# Design review: a nanobody against thioredoxin

The target was thioredoxin from a Betaproteobacteria bacterium.

Target sequence: MLIRCPHCKIKNRIPEDRLDEALQCGRCHQTIFEGAVVDLSESEWADIANHSNRLMVIDFWAEWCGPCKTMAPQFEIVASQLPAIRFAKINTDLAPNLSSTLAIRSIPTLLLWKNGRELDRRAGAMPASALRAWLERHGSDRS

Starting nanobody, numbered sequentially rather than by an antibody scheme: QVQLQESGGGLVQPGGSLRLSCAASGTAVSIANLGWYRQAPGKERELVASIYVDGPIIYAESVEGRFTISRDNVKNTLYLQMNSLKPEDTAMYYCRDLESFSWGQGTQVTVSS

This is the structural model for those sequences.
């Protein structure tokens, strides 16, 4: 599958059986899924959802959404603080089928995903502290 | 509430042109974030073009240079001008208010010789 590096934007070919490894970009050598927010297409999400078991939080957003843009830097802050959780964003204007399937009815919506299923969701923008607290209640390091 | 009604589809030969219309009510097209989507047989819906109040016009790569999205504020209508039509443009075309997450019934475009 092809995943866009969050740092240099080059697409990286990643085998399905290596998705849960610590992956580095082939061009810039920075980590793809740790400490940064990955911009996923609808098809890239489908591939990850079917082949990854890692805990992931997804920010559903769009360009017309003012609260989405206000939350984006808060989401990036928490990504840098919690590198054990994978952070992604999906543009709902470019993902109409996924938005329908997941019943995304408002944005921003944050979706928590692991092992092929939804664990929780939150509608509405939130500051970094609230986001971090929410994720820590579900965090994999607390087993 | 916002309602959008698509029209202007039909049968056209390859290389031909059509203009799709989306009549709006419950909002003004001048202040709405709007888009055209399509669904070809056996495929999922995809964005064709979007027009944002305060942002750029966006086109799918497959239609760039051939399709033009525009507003008519007097008629309160969104248009999609489709030129140089190809058989792969055959689909049901939908107008959408991007904020409402709802779909109209669509208008069929068929490009066939």
């Amino acid at each position: 599958m092809l995943i866009r590096c969050p740092h240099c934007k080059i697409k990286n070919r990643i085998p399905e059986d290596r998705l849960d490894e610590a992956l580095q970009c082939g061009r810039c050598h920075q980590t793809i899924f740790e400490g940064a927010v990955v911009d996923l297409s609808e098809s890239e999400w489908a591939d990850i959802a079917n082949h990854s078991n890692r805990l992931m939080v997804i920010d559903f957003w769009a360009e017309w959404c003012g609260p989405c843009k206000t939350m984006a830097p808060q989401f990036e802050i928490v990504a840098s603080q919690l590198p054990a959780i994978r952070f992604a964003k999906i543009n709902t204007d470019l993902a109409p089928n996924l938005s329908s399937t997941l019943a995304i009815r408002s944005i921003p919506t944050l979706l928590l995903w692991k092992n092929g299923r939804e664990l929780d969701r939150r509608a509405g923008a939130m500051p970094a502290s609230a986001l971090r607290a929410w994720l820590e209640r579900h965090g994999s390091d607390r087993s | 509430q916002v309602q959008l009604q698509e029209s202007g589809g039909g049968l056209v030969q390859p290389g031909g042109s059509l203009r799709l219309s989306c009549a709006a009510s419950g909002t003004a097209v001048s202040i709405a974030n709007l888009g055209w989507y399509r669904q070809a047989p056996g495929k999922e819906r995809e964005l064709v073009a979007s027009i944002y109040v305060d942002g750029p016009i966006i086109y799918a790569e497959s239609v760039e240079g051939r399709f033009t999205i525009s507003r008519d504020n007097v008629k309160n209508t969104l248009y999609l001008q489709m030129n140089s039509l190809k058989p792969e443009d055959t689909a049901m075309y939908y107008c959408r208010d991007l904020e409402s997450f709802s779909w109209g019934q669509g208008t069929q475009v068929t490009v066939s010789s």

All structures and binding outcomes described here were computed, and none was measured.

## N33E

The first variant put a glutamate in place of the binder's N33, a CDR1 residue that rested against target W64. N33E made predicted binding much weaker, and the starting design remained the parent. No reliable bound structure emerged, so the cause could only be inferred: the new negative charge may have been repelled by the target's nearby D93.

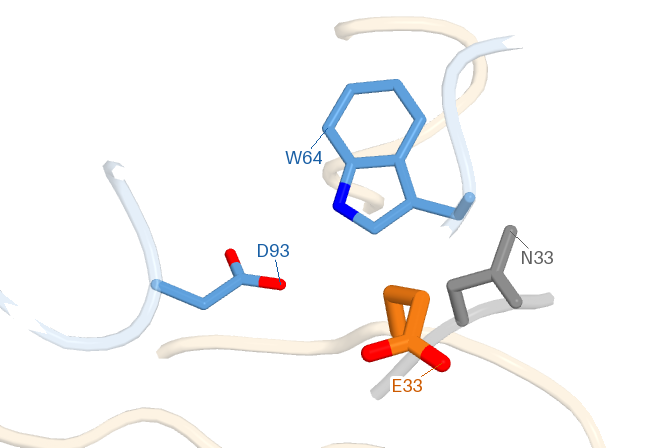
N33E beside target W64 and D93, with the old side chain in gray, the new one in orange and target residues in blue. The close-ups each come from a single predicted structure, whose polar contacts are dashed; the discussion ignores those that don't recur across predictions.

## L98E

Next came L98E, at a CDR3 leucine that touched target W64 and D93. It badly hurt predicted binding and was dropped. The variant could not be placed on the target with confidence, plausibly because it traded a nonpolar contact for a carboxylate right beside that of target D93.

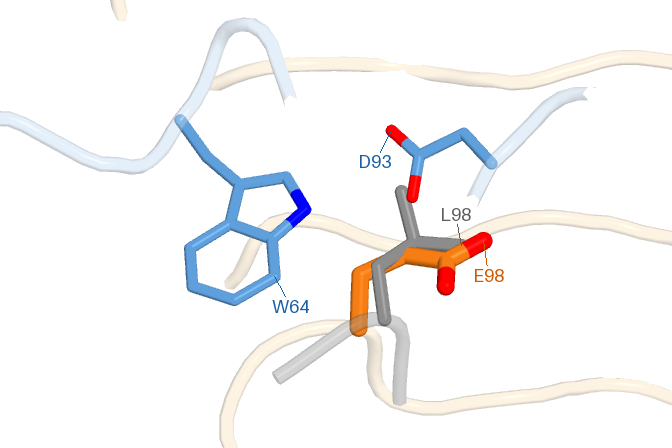
L98E, overlaid on the parent's pose, with target W64 and D93.

## L98M + F101Y

This variant paired two conservative CDR3 edits. In the parent, L98 lay against target W64 and D93, and F101 against target T92 and R105. The variant was predicted to perform far worse than the parent and was set aside. It had no dependable pose. Either the more flexible methionine or the added hydroxyl could have been responsible, and the pairing did not separate them.

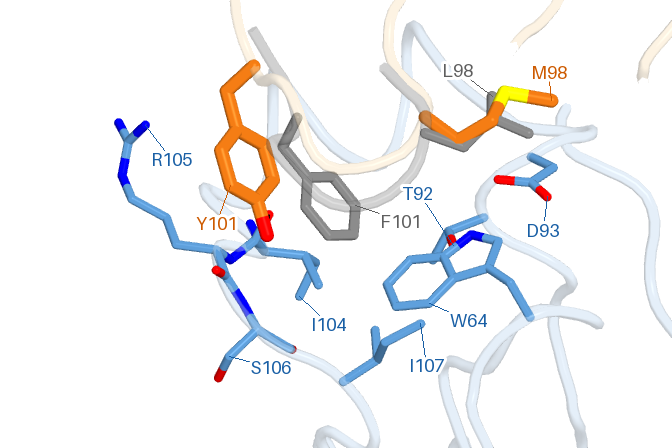
L98M and F101Y with target W64, T92, D93 and I104 to I107.

## N33P + I58T

The binder's N33 touched target W64, while I58 in CDR2 had no consistent partner. With N33P + I58T applied, modelled binding was reduced, and neither edit was kept. The nanobody sat differently, with P33 against target A103 and T58 just grazing target R117. The shifted pose probably offered a poorer fit, but it could not be assigned to either edit alone.

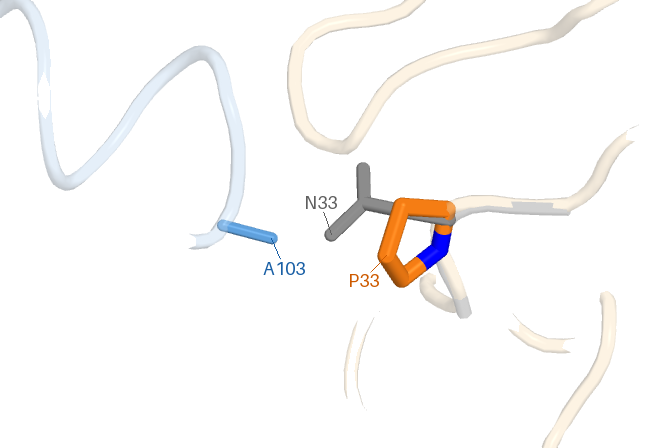
N33P near target A103, with the parent overlaid on the variant's pose.

## L98K + E99R

Two adjacent CDR3 residues became basic here. Both had touched target W64, and L98 had also touched target D93. Incorporating L98K + E99R boosted predicted affinity, and this variant became the parent.

K98 kept the leucine's contacts and added a salt bridge to target D93. R99 still lay against target W64, and the binder's F101 gained a contact with target I104. Lysine probably suited position 98 because its hydrocarbon stem can rest on a tryptophan while its charged tip reaches an aspartate. The salt bridge was the likeliest source of the gain, although L98K was not tested alone.

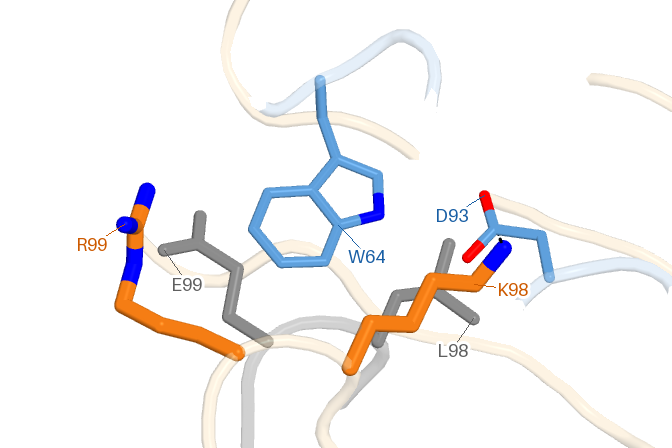
L98K and E99R with target W64 and D93.

## F101M

In the new parent, the binder's F101 nestled against target T92 and the loop from I104 to I107. F101M made computed binding much weaker, so the phenylalanine stayed. M101 reached target T92, R105 and I107 but missed I104 and S106, and the framework residue L47 lost its contact with target L94. Being hydrophobic was apparently not enough, as a thin, flexible chain covers less of a loop than a flat ring does.

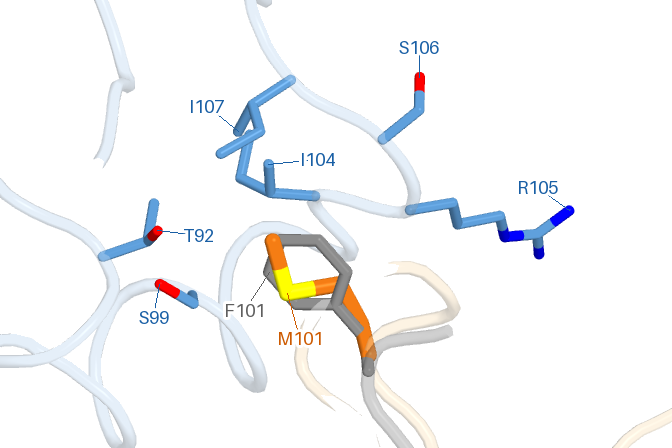
F101M with target T92, S99 and I104 to I107.

## R96Y

Then came R96Y, at a CDR3 arginine that hydrogen-bonded to the backbone of target T92. It severely hurt predicted binding and was discarded. No trustworthy complex was obtained. Tyrosine can also donate a hydrogen bond, but its rigid ring probably could not put a donor where the long arginine had.

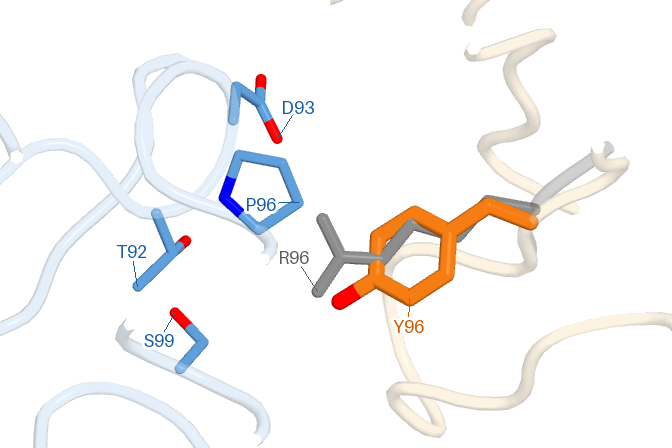
Binder edit R96Y with target T92, D93, P96 and S99.

## R96D

The same arginine, with its bond to the target's T92 backbone, was changed to aspartate. Against the target, this variant performed far worse than the parent in the predictions, and R96 was retained. Its placement was too uncertain to show contacts. Aspartate is short and normally donates no side-chain hydrogen bond, so it likely lost the backbone contact while bringing negative charge toward target D93.

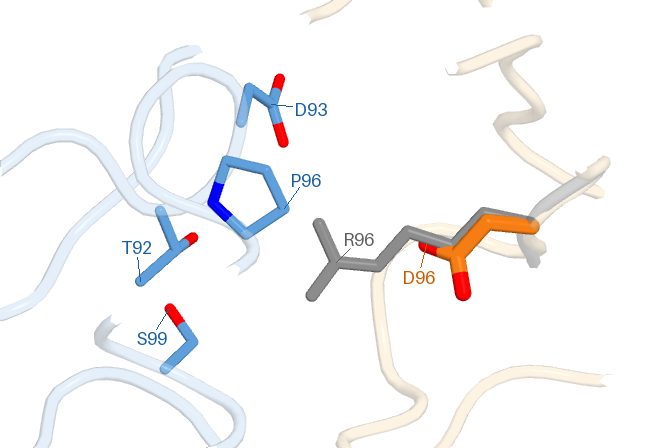
Binder edit R96D, overlaid on the parent's pose, with target T92, D93, P96 and S99.

## F101Q

Glutamine replaced the binder's F101, whose ring lay along target T92 and I104 to I107. With F101Q applied, binding was expected to be sharply reduced, and the edit was not kept. No convincing pose was found. A polar amide was presumably a poor substitute for the ring, offering less packing surface and costing more to remove from water.

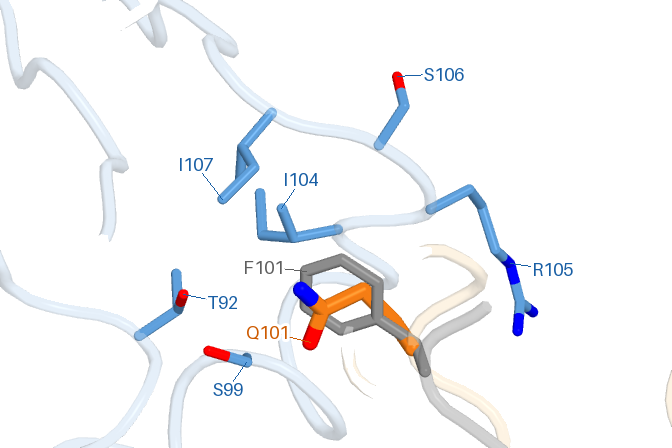
F101Q beside target T92, S99 and the I104 to I107 loop.

## K98M + R99M

Methionines replaced the binder's K98, which touched target W64 and formed the salt bridge with D93, and R99, which also touched W64. Incorporating both greatly reduced predicted affinity, so the parent stood. The variant had no well-defined bound position. Methionine keeps a long side chain but has no charge, which pointed to the lost salt bridge, though the edit at 99 may have contributed.

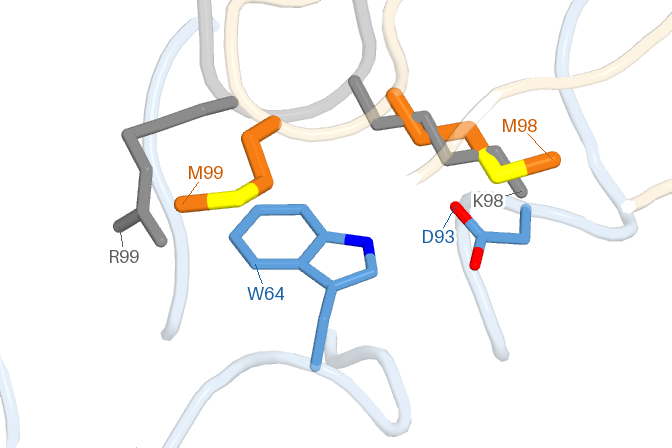
K98M and R99M with target W64 and D93.

## Y52G

Y52, in the binder's CDR2, leaned on target W64 and hydrogen-bonded to target D93. Removing its side chain with Y52G made predicted binding stronger, and the variant became the parent.

G52 made no lasting contact with the target, so the contacts did not explain the gain. The tyrosine may have crowded the binder's K98, which used the same target residues, or glycine may have let CDR2 relax.

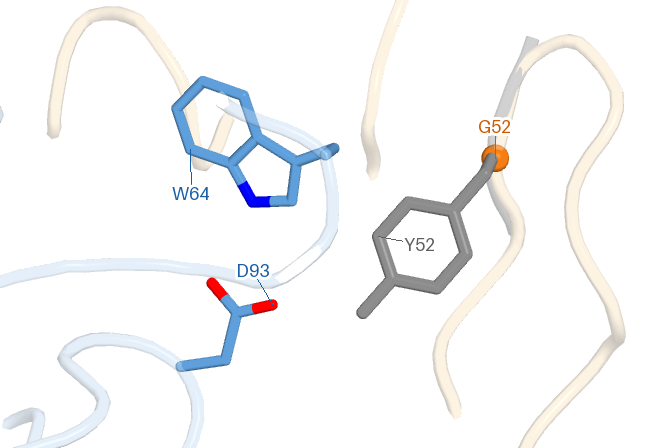
Y52G with target W64 and D93.

## R99K + F101M

The next pair was R99K + F101M. The parent's R99 touched target W64, and its F101 now reached target S99 as well as T92 and I104 to I107. The pair hurt modelled binding and was not carried forward. K99 still met target W64, but M101 held only target T92 and R105. The missing ring was the likelier cause, given how F101M had fared alone.

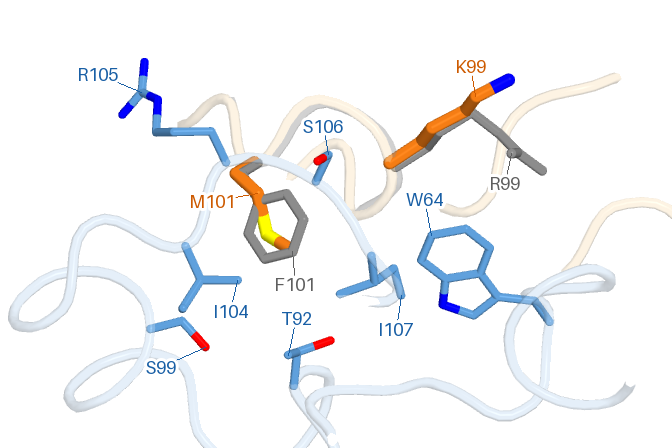
R99K and F101M with target W64, T92, S99 and I104 to I107.

## V53R + R99E

The binder's V53, in CDR2, had no regular target contact, while R99, here returned to its original glutamate, lay against target W64. The variant was predicted to perform about on par with the parent, which was kept.

R53 found no stable partner, E99 still touched target W64, and the binder's F101 lost target I107. Unless the edits offset each other, charge at position 99 mattered little. That supported K98 as the main contributor in L98K + E99R.

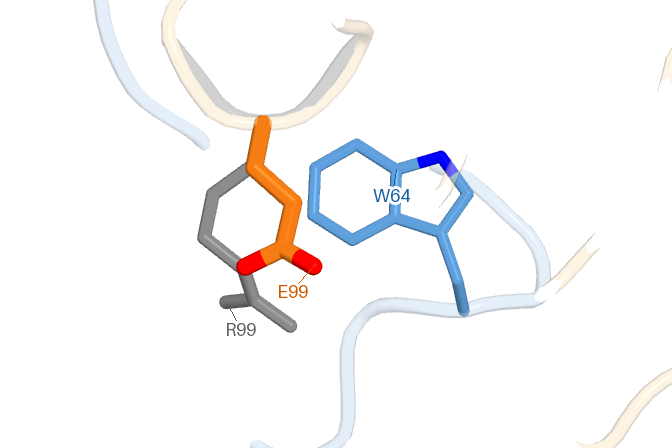
R99E with target W64.

## N33E + F101Y

Two earlier edits were combined, at the binder's N33, which touched target W64, and F101, which touched target T92, S99 and I104 to I107. With both applied, computed binding was greatly reduced, and the parent was unchanged.

E33 stayed against target W64, but Y101 kept only target R105, and the binder's R96 lost its hydrogen bond to the T92 backbone. The added hydroxyl may have displaced the ring. However, N33E alone had been very damaging in the starting design, so the tyrosine's share remained unknown.

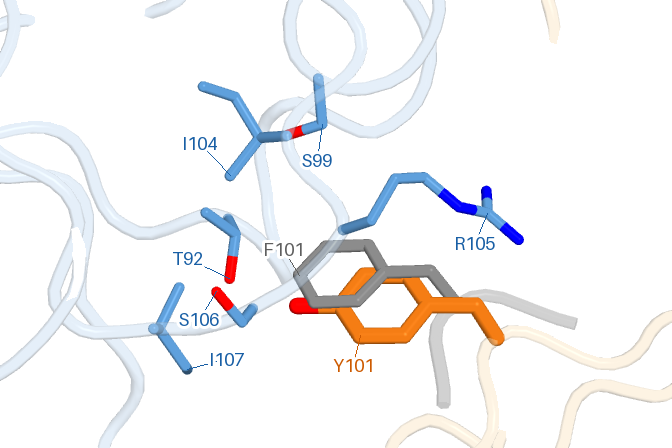
F101Y with target T92, S99 and I104 to I107.

## K98P

Proline replaced the binder's K98, the lysine that rested on target W64 and paired with target D93. Incorporating K98P cut predicted affinity steeply, and the lysine stayed. The complex could not be modelled reliably. Proline cannot form the salt bridge, and its constrained backbone may also have distorted CDR3.

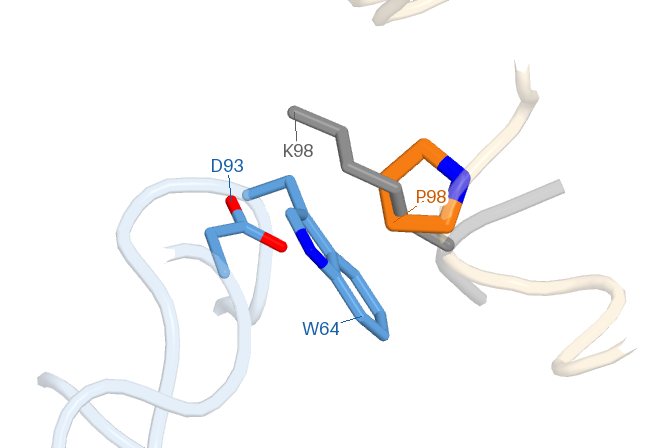
K98P with target W64 and D93.

## N33P

The binder's N33, still in contact with target W64, was changed to proline, this time with no accompanying edit. N33P made predicted binding stronger and was kept.

P33 lay against target W64 just as the asparagine had, so no new partner accounted for the gain. Proline's nonpolar ring often sits well on tryptophan, and it may also have steadied CDR1. Its poorer showing earlier could have reflected either I58T or a parent that lacked K98, R99 and G52.

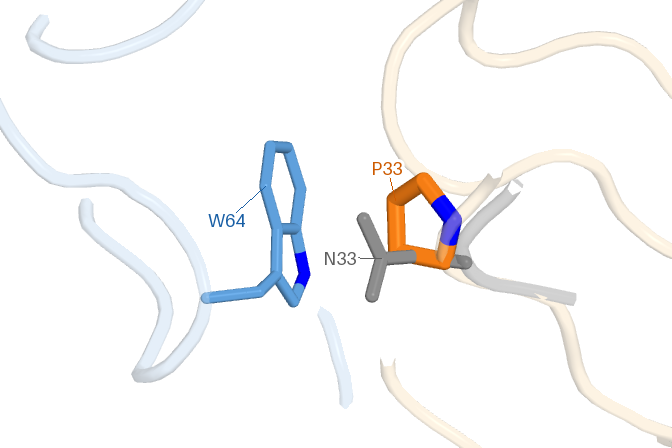
N33P with target W64.

## The final design and what this target wants

The best design carried N33P + Y52G + L98K + E99R. It was predicted to bind far better than the starting nanobody, with a confidently modelled interface.

Final sequence: QVQLQESGGGLVQPGGSLRLSCAASGTAVSIAPLGWYRQAPGKERELVASIGVDGPIIYAESVEGRFTISRDNVKNTLYLQMNSLKPEDTAMYYCRDKRSFSWGQGTQVTVSS

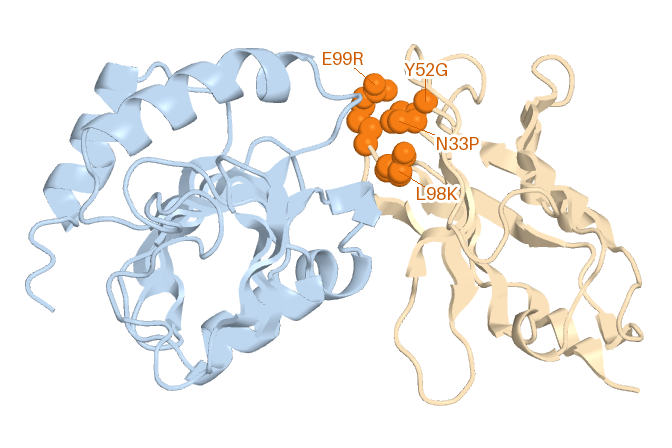
The whole final complex, with the target in pale blue, the binder in pale orange and side chains that differ from the start as orange spheres.

The predictions favored an interface carried by three CDR3 residues: a lysine at 98 to lie on target W64 and pair with D93, an arginine at 96 to reach the target's T92 backbone, and a phenylalanine at 101 to cover the target's I104 to I107 loop. Around target W64, they favored proline at binder position 33 and glycine at 52, at least with K98 present. Position 99 appeared to accept a long side chain of either charge.

The binder's framework also contributed. Y37 hydrogen-bonded to the backbone of target D93, Y37 and W103 touched target P96, L47 touched target L94, and E44 and the R45 backbone met target N97. None of these was edited, so their importance was untested, as was the cost of binder E44 sitting near the like-charged target E42.

The predictions argued against acidic residues at binder positions 33, 96 and 98, probably because of target D93, and against giving up the basic side chain at 96 or 98. They also disfavored every variant that replaced F101, even with methionine or, in paired edits, tyrosine.